Researcher: A phenylalanine sits among the helices at the binding site of our target, an AraC-like ligand binding domain protein from Lactobacillus. The binder is a nanobody, with numbering sequential along each chain.

The target is: MLVDYPAGKRRQGGQADDYLITAISFLEDNFTDPACTISELCQQLGLSRSYIYNLFRNKTERSPQQFLTQLRMDQAKELLASSDLTVQAIAHSVGYNDSFTFSKAFKRYQGLSPKSWRQIKNDGN

The starting nanobody is: EVQLVESGGRLVRTGGSLRLSCAASGFVNQIRLLGWFRQAPGKEREVVAAIFPRLDLRWHADFVKGRFTISRDNAKNTVYLQMNSLKPEDTAVYYCAAQLRRRGQGSKFYWGQGTQVTVSS

A model of the two together, with the target as the first chain:
């Protein structure tokens, strides 16, 4: 049984719920593309930046940028632990054009640089 | 294909509580969203609560305002809906639903058969 969720009519306020699910789905589908930004999300949904930020805050207590960062960093952690890809290759594969920017974001997110994170996972043999 | 089996719907009194469960199987590692929708007679299907496993996010519609709580047992690939302080307006068929992570398939849902919840005065 298959139904296209965002297409149905809703109770008052149900359109906002549809937008939230669609927005999260867009981020999950596109986070590896460096063109996937919160601005692109807003453009694709035809919604203002203010509306999108309020939507995420009110319904999840997190910003849309926090979700995008989480998607990218969690994938990067997995690749660091499971592959021999360079930090630069991993950065590009999770949507960063610049490995320096990626490494700083990763350290802020995980508490360790990508290299240090990999070293600890490898030493846990 | 993901398969969804709901259970737990029944008749309860206003103010009562009820726990729904949904066991998911098939392609469970690719589930983007797993949750509960409901459809009251003469009304459109609406989302009640959902979990986004990759994001570790649990989300509830405003109209349930802390009365309903979604939870998950990862070992059994089962999602639950704890429904407290039930009101007659909660009367509906409740559907378990899943959305898979698929390129170009972003909004497609797989549905269970539904379980009837009836709240009497």
């Amino acid at each position: 049984m298959l139904v296209d969720y965002p297409a149905g009519k809703r109770r008052q306020g149900g359109q906002a719920d549809d937008y939230l699910i669609t927005a999260i789905s867009f981020l999950e589908d596109n986070f590896t593309d460096p063109a996937c930004t919160i601005s692109e999300l807003c453009q694709q949904l035809g919604l203002s930046r203010s509306y999108i930020y309020n939507l995420f805050r009110n319904k999840t207590e997190r910003s849309p940028q926090q979700f995008l960062t989480q998607l990218r960093m969690d994938q990067a952690k997995e690749l660091l632990a499971s592959s021999d890809l360079t930090v630069q290759a991993i950065a590009h594969s999770v949507g960063y054009n610049d490995s320096f920017t990626f490494s700083k974001a990763f350290k802020r997110y995980q508490g360790l640089s990508p290299k240090s994170w990999r070293q600890i996972k490898n030493d846990g043999n | 294909e993901v398969q969804l089996v709901e259970s737990g719907g029944r008749l309860v009194r206003t103010g009562g509580s009820l726990r729904l469960s949904c066991a998911a199987s098939g392609f469970v590692n690719q589930i983007r969203l797993l949750g509960w929708f409901r459809q009251a007679p003469g009304k459109e299907r609406e989302v009640v609560a959902a979990i986004f496993p990759r994001l570790d996010l649990r989300w509830h519609a405003d109209f349930v305002k802390g009365r309903f709580t979604i939870s998950r047992d990862n070992a059994k690939n089962t999602v639950y809906l704890q429904m407290n302080s039930l009101k007659p307006e909660d009367t509906a068929v409740y559907y378990c639903a899943a959305q898979l992570r698929r390129r170009g398939q972003g909004s497609k849902f797989y549905w269970g058969q539904g379980t009837q919840v009836t709240v009497s005065s």

Modeller: Every structure and binding effect here is inferred by computation, and none is observed. Each round makes a replacement in the current lead, the best nanobody so far.

Researcher: What does L33→Y do in CDR1? The leucine rests against the target's I21.

Modeller: It ranks far lower than the start, which remains the current lead. The variant cannot be placed on the target with confidence, so there are no contacts to read. The aromatic ring may be too bulky here.

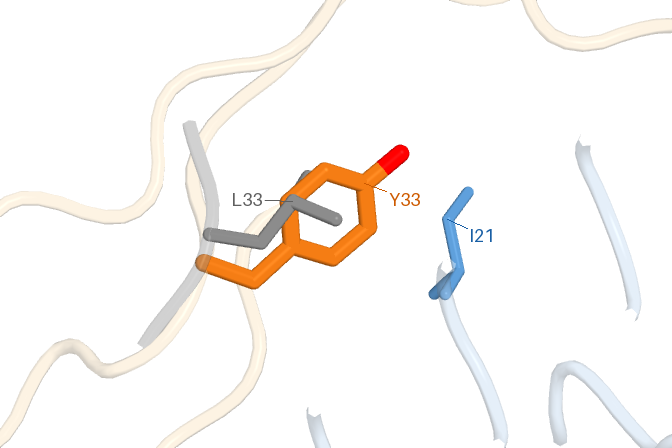
L33→Y beside target I21, with the old side chain gray, the new one orange and the target's residues blue. Only one of the repeated predictions is pictured each time, with dashes for its possible hydrogen bonds; a bond that most other predictions lack is treated as absent in the text.

Researcher: In CDR2, L57 touches that target phenylalanine, F67. How does L57→F fare?

Modeller: It is predicted to stabilize the complex and becomes the current lead. F57 keeps the contact with F67 and also reaches the target's I24 and T60, so the ring probably fills a largely nonpolar patch more completely. In the framework, E44 gains contacts with target R11, and W111 with target P6.

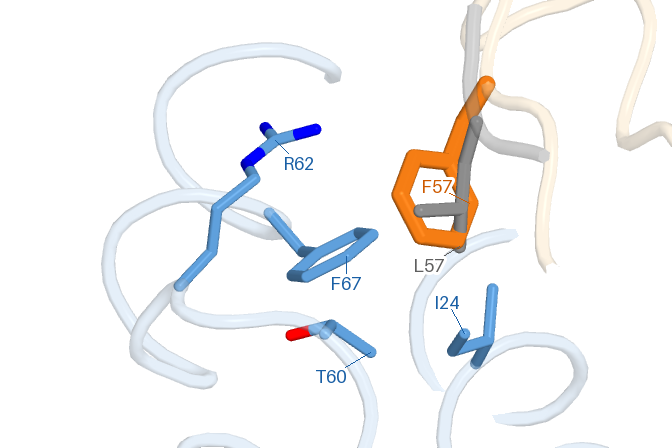
L57→F with target I24, T60, R62 and F67.

Researcher: F57→Y adds a hydroxyl to the ring lying against the target's I24, T60 and F67. What follows?

Modeller: The variant is far inferior by the score, so F57 stays. Tyrosine touches the same residues, while the binder's E44 loses contacts with target K9, R10 and R11. The local contacts do not explain the drop, though burying a hydroxyl without a partner could be costly.

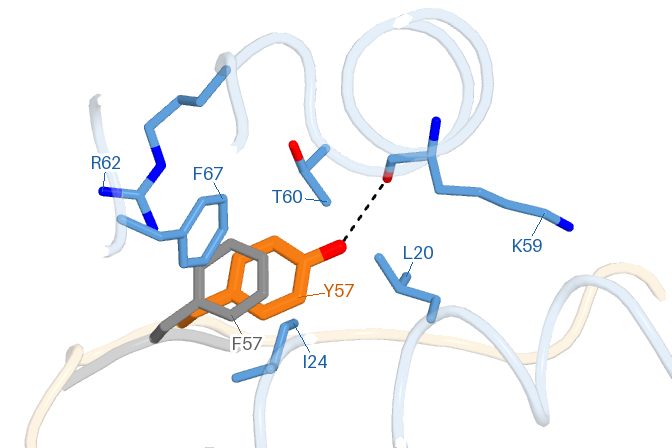
F57→Y amid target residues including I24, T60 and F67.

Researcher: R101 in CDR3 forms a salt bridge with target E28. What about R101→K?

Modeller: It ranks about level with the current lead and is not kept. The lysine loses that bridge and only grazes target D29. Elsewhere, the binder's R54 gains a hydrogen bond to target Q75, and E44 loses its packing against target R11. The bridge seems dispensable, or its loss is offset.

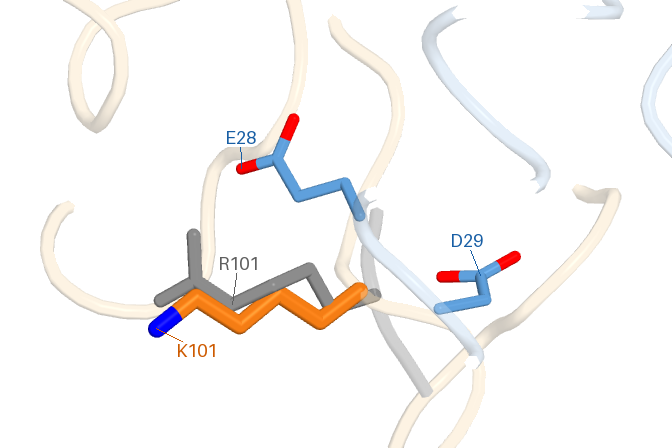
R101→K near target E28 and D29.

Researcher: And F57→W, which puts a larger ring where phenylalanine meets target I24, T60 and F67?

Modeller: That is predicted to destabilize the complex, and F57 is retained. Tryptophan reaches the same partners, and the binder's R32 and F37 add contacts with target D29 and V3, respectively. More contacts need not mean a better fit: the patch may already be full with phenylalanine.

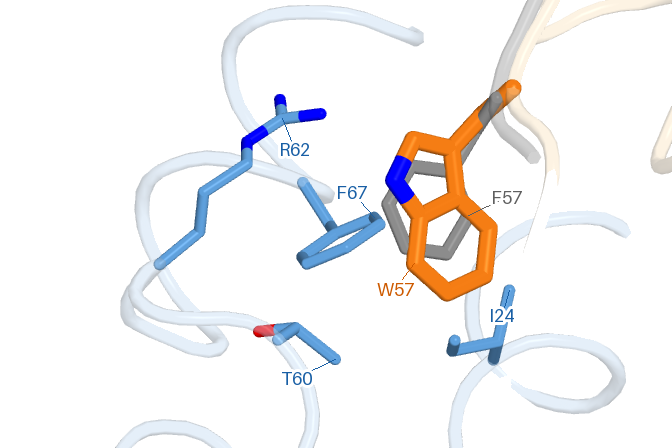
F57→W with target I24, T60, R62 and F67.

Researcher: L33→I changes only the branching of the side chain next to target I21. Does that matter?

Modeller: It ranks lower, so leucine stays. Isoleucine makes just glancing contact with target I21 and S25. The binder also loses the hydrogen bond from Q99 to S25 and the contact between R45 and target Y5. Branching close to the backbone may disturb the surrounding packing.

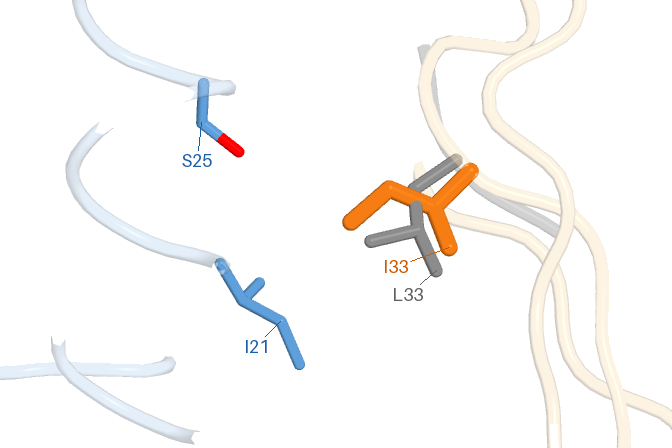
L33→I beside target I21 and S25.

Researcher: W59 in CDR2 lies against target D17 and L20 and hydrogen-bonds to the backbone of target K59. What happens with W59→Q?

Modeller: The two are comparable by the score, and W59 remains. Glutamine hydrogen-bonds to the side chain and backbone of D17 and still touches L20. The nanobody shifts, bringing its F109 onto target Y5 while E44 and R45 lose contacts. Polar bonds may compensate for the missing ring.

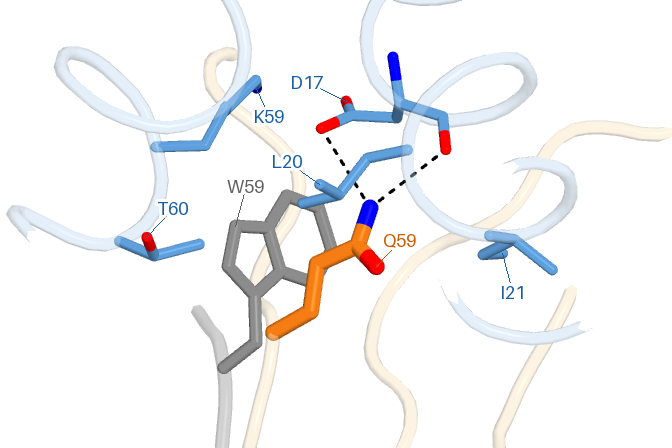
W59→Q among target D17, L20, I21, K59 and T60.

Researcher: How does F57→H compare, given phenylalanine's contacts with target I24, T60 and F67?

Modeller: It ranks far lower and is discarded. Histidine holds on to F67 alone, and the framework loses contacts with target R11 and Y5, although the binder's F109 picks up Y5. A smaller, more polar ring probably covers this patch poorly, so being aromatic is not enough.

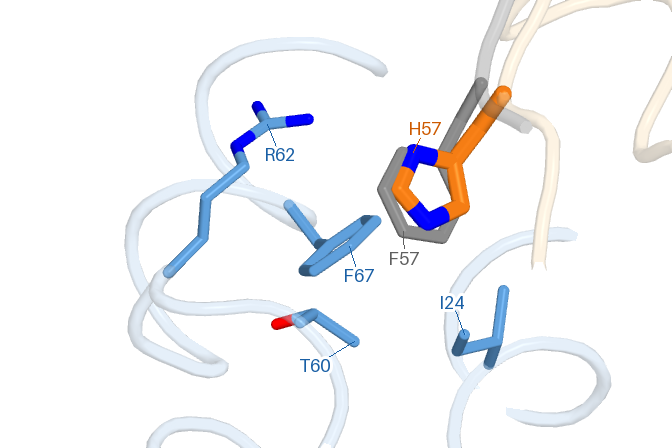
F57→H with target I24, T60, R62 and F67.

Researcher: R54 in CDR2 lies along target E28, F31 and L71, with a salt bridge to E28. What does R54→L give?

Modeller: Predicted stability is about unchanged, and the current lead keeps R54. Leucine touches only L71. The binder's R101 also loses its bridge to E28, while L55 comes into contact with that glutamate. This again suggests that pairing charges with E28 adds little.

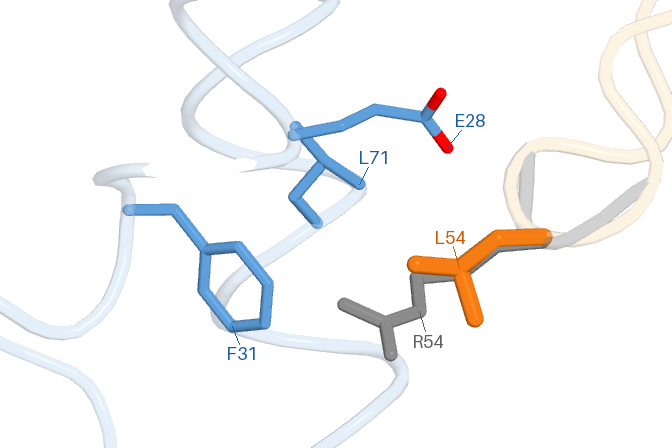
R54→L near target E28, F31 and L71.

Researcher: In CDR3, S107 hydrogen-bonds to the backbone of target L2. What is the effect of S107→I?

Modeller: The ranking hardly moves, so serine stays. Isoleucine rests against L2, apparently trading a hydrogen bond for a nonpolar contact of similar worth.

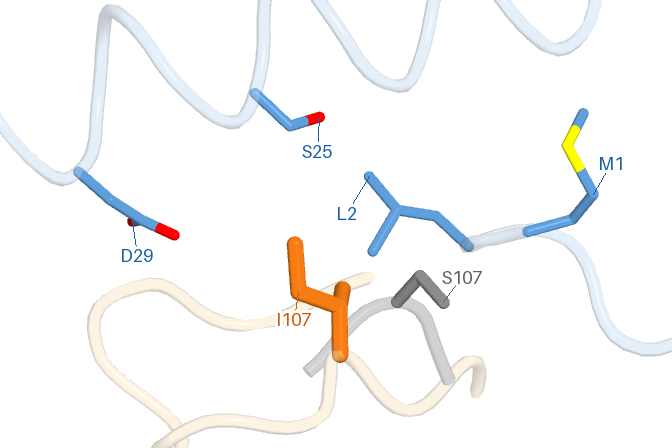
S107→I with target M1, L2, S25 and D29.

Researcher: D56 in CDR2 has no consistent contact with the target. What about D56→R?

Modeller: It is superior by the score and joins F57 in the current lead. Arginine forms a salt bridge with target D74. The gain could come from that bridge or from removing a negative charge near D74, and this round alone cannot separate the two.

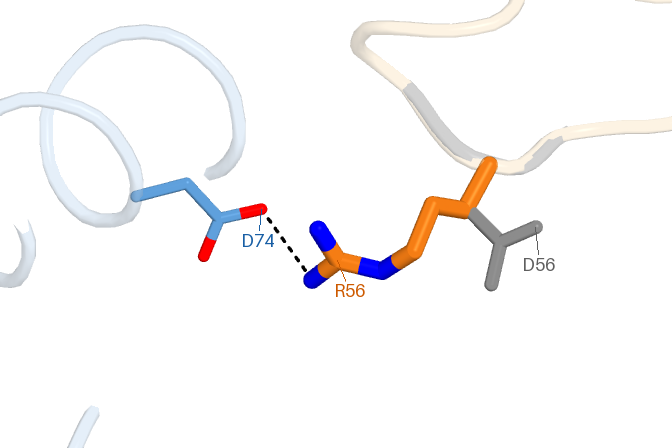
D56→R beside target D74.

Researcher: R32 in CDR1 sits against target S25 and E28 and forms a salt bridge with D29. How does R32→Y do?

Modeller: Tyrosine is predicted to destabilize the complex and is not adopted. It touches all of those residues, but offers D29 a neutral hydrogen bond in place of the bridge. This acidic stretch probably prefers a positive charge. Contacts also change elsewhere, including loss of the bond from binder W59 to the target backbone.

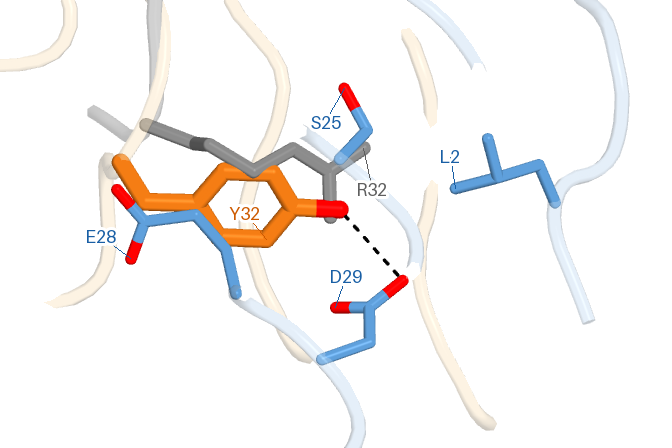
R32→Y with target L2, S25, E28 and D29.

Researcher: And R32→K, replacing the same arginine at target S25, E28 and D29?

Modeller: This ranks higher, and K32 is carried forward. Lysine preserves the salt bridge and packing, adds close contact with D29, and hydrogen-bonds to S25. Its shorter side chain may position the charge better among these partners.

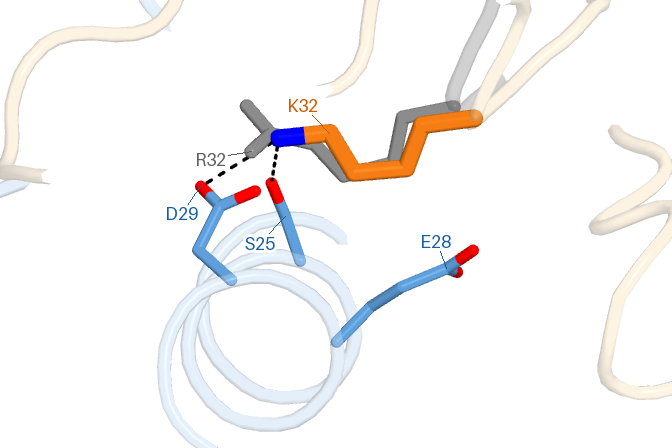
R32→K with target S25, E28 and D29.

Researcher: In the current lead, L33 only brushes target I21. What does L33→M change?

Modeller: The variant is about equal by the score, so L33 remains. Methionine touches I21 just as lightly, and the binder's V47 gains a contact there. A flexible chain can presumably occupy leucine's space in a way that isoleucine and tyrosine cannot.

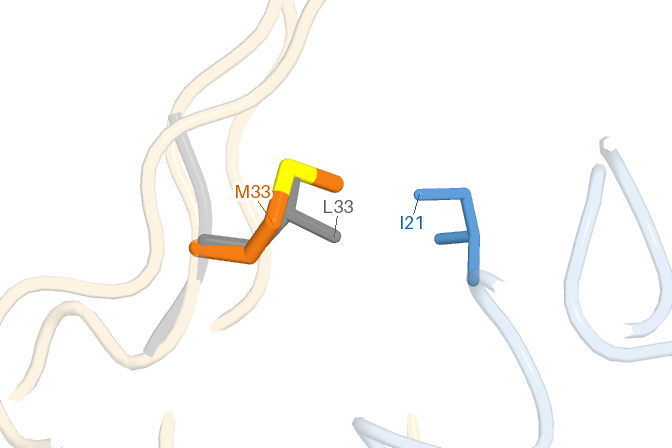
L33→M beside target I21.

Researcher: R56 pairs with target D74 in a salt bridge. How does R56→I fare?

Modeller: It ranks about the same, and R56 is kept. Isoleucine makes no lasting target contact, yet losing the bridge has no clear cost. That suggests the earlier gain comes mainly from removing aspartate, perhaps by relieving repulsion from D74.

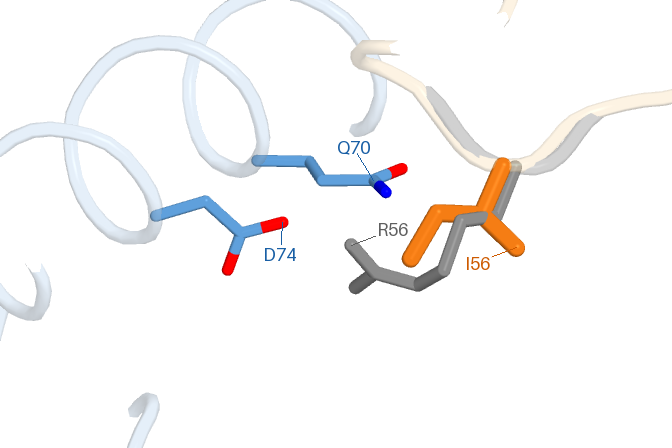
R56→I near target Q70 and D74.

Researcher: F52 in CDR2 covers target I21 and I24. What comes of F52→K?

Modeller: It is predicted to destabilize the complex greatly, so F52 stays. No reliable binding arrangement emerges. A likely reason is that lysine removes the ring's packing and puts a charge against nonpolar side chains.

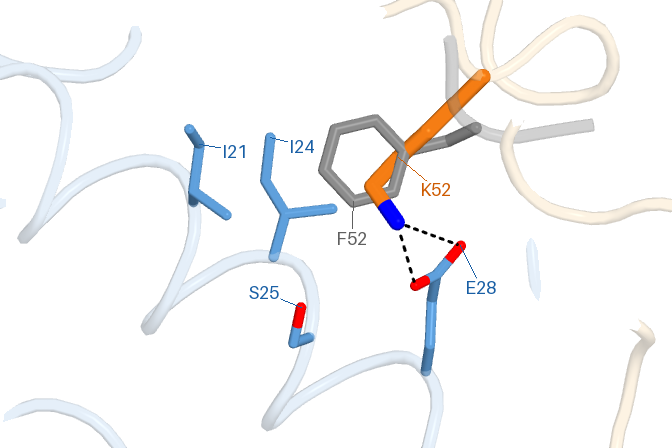
F52→K with target I21, I24, S25 and E28.

Researcher: Which design is best overall?

Modeller: The one carrying R32→K + D56→R + L57→F. It ranks far higher than the start, and its interface is predicted with confidence.

Its sequence is: EVQLVESGGRLVRTGGSLRLSCAASGFVNQIKLLGWFRQAPGKEREVVAAIFPRLRFRWHADFVKGRFTISRDNAKNTVYLQMNSLKPEDTAVYYCAAQLRRRGQGSKFYWGQGTQVTVSS

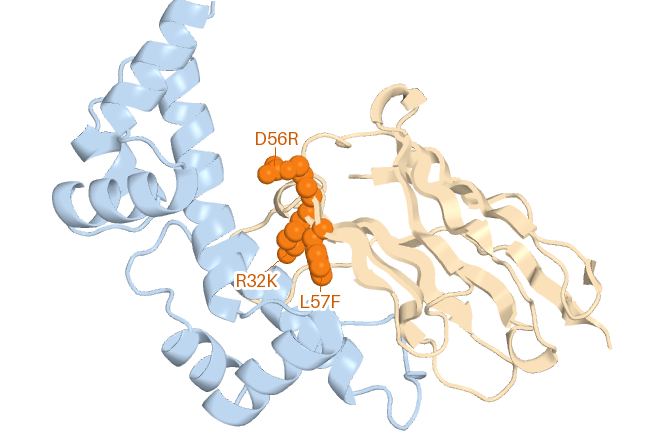
The whole final complex, with the target pale blue, the binder pale orange and the side chains from R32→K + D56→R + L57→F as orange spheres.

Researcher: What does this target want from a binder?

Modeller: The predictions favor a nonpolar CDR2 surface over the target's helices, with F52 on I21 and I24, and F57 on I24, T60 and F67. At binder position 57, phenylalanine outranks leucine and tryptophan, while tyrosine and histidine fall far behind. The binder's L55 and its framework charges E44, E46 and D62 also contact the target, but their importance is untested.

Near the target's acidic residues, the predictions favor a positive charge at binder position 32, preferably lysine, and the removal of aspartate at 56, where arginine and isoleucine serve about equally. Position 33 suits leucine or methionine, and positions 54, 59, 101 and 107 each tolerate the one replacement tried. The choices to avoid, as modelled, are lysine at 52, a polar or oversized ring at 57, tyrosine at 32, and tyrosine or isoleucine at 33.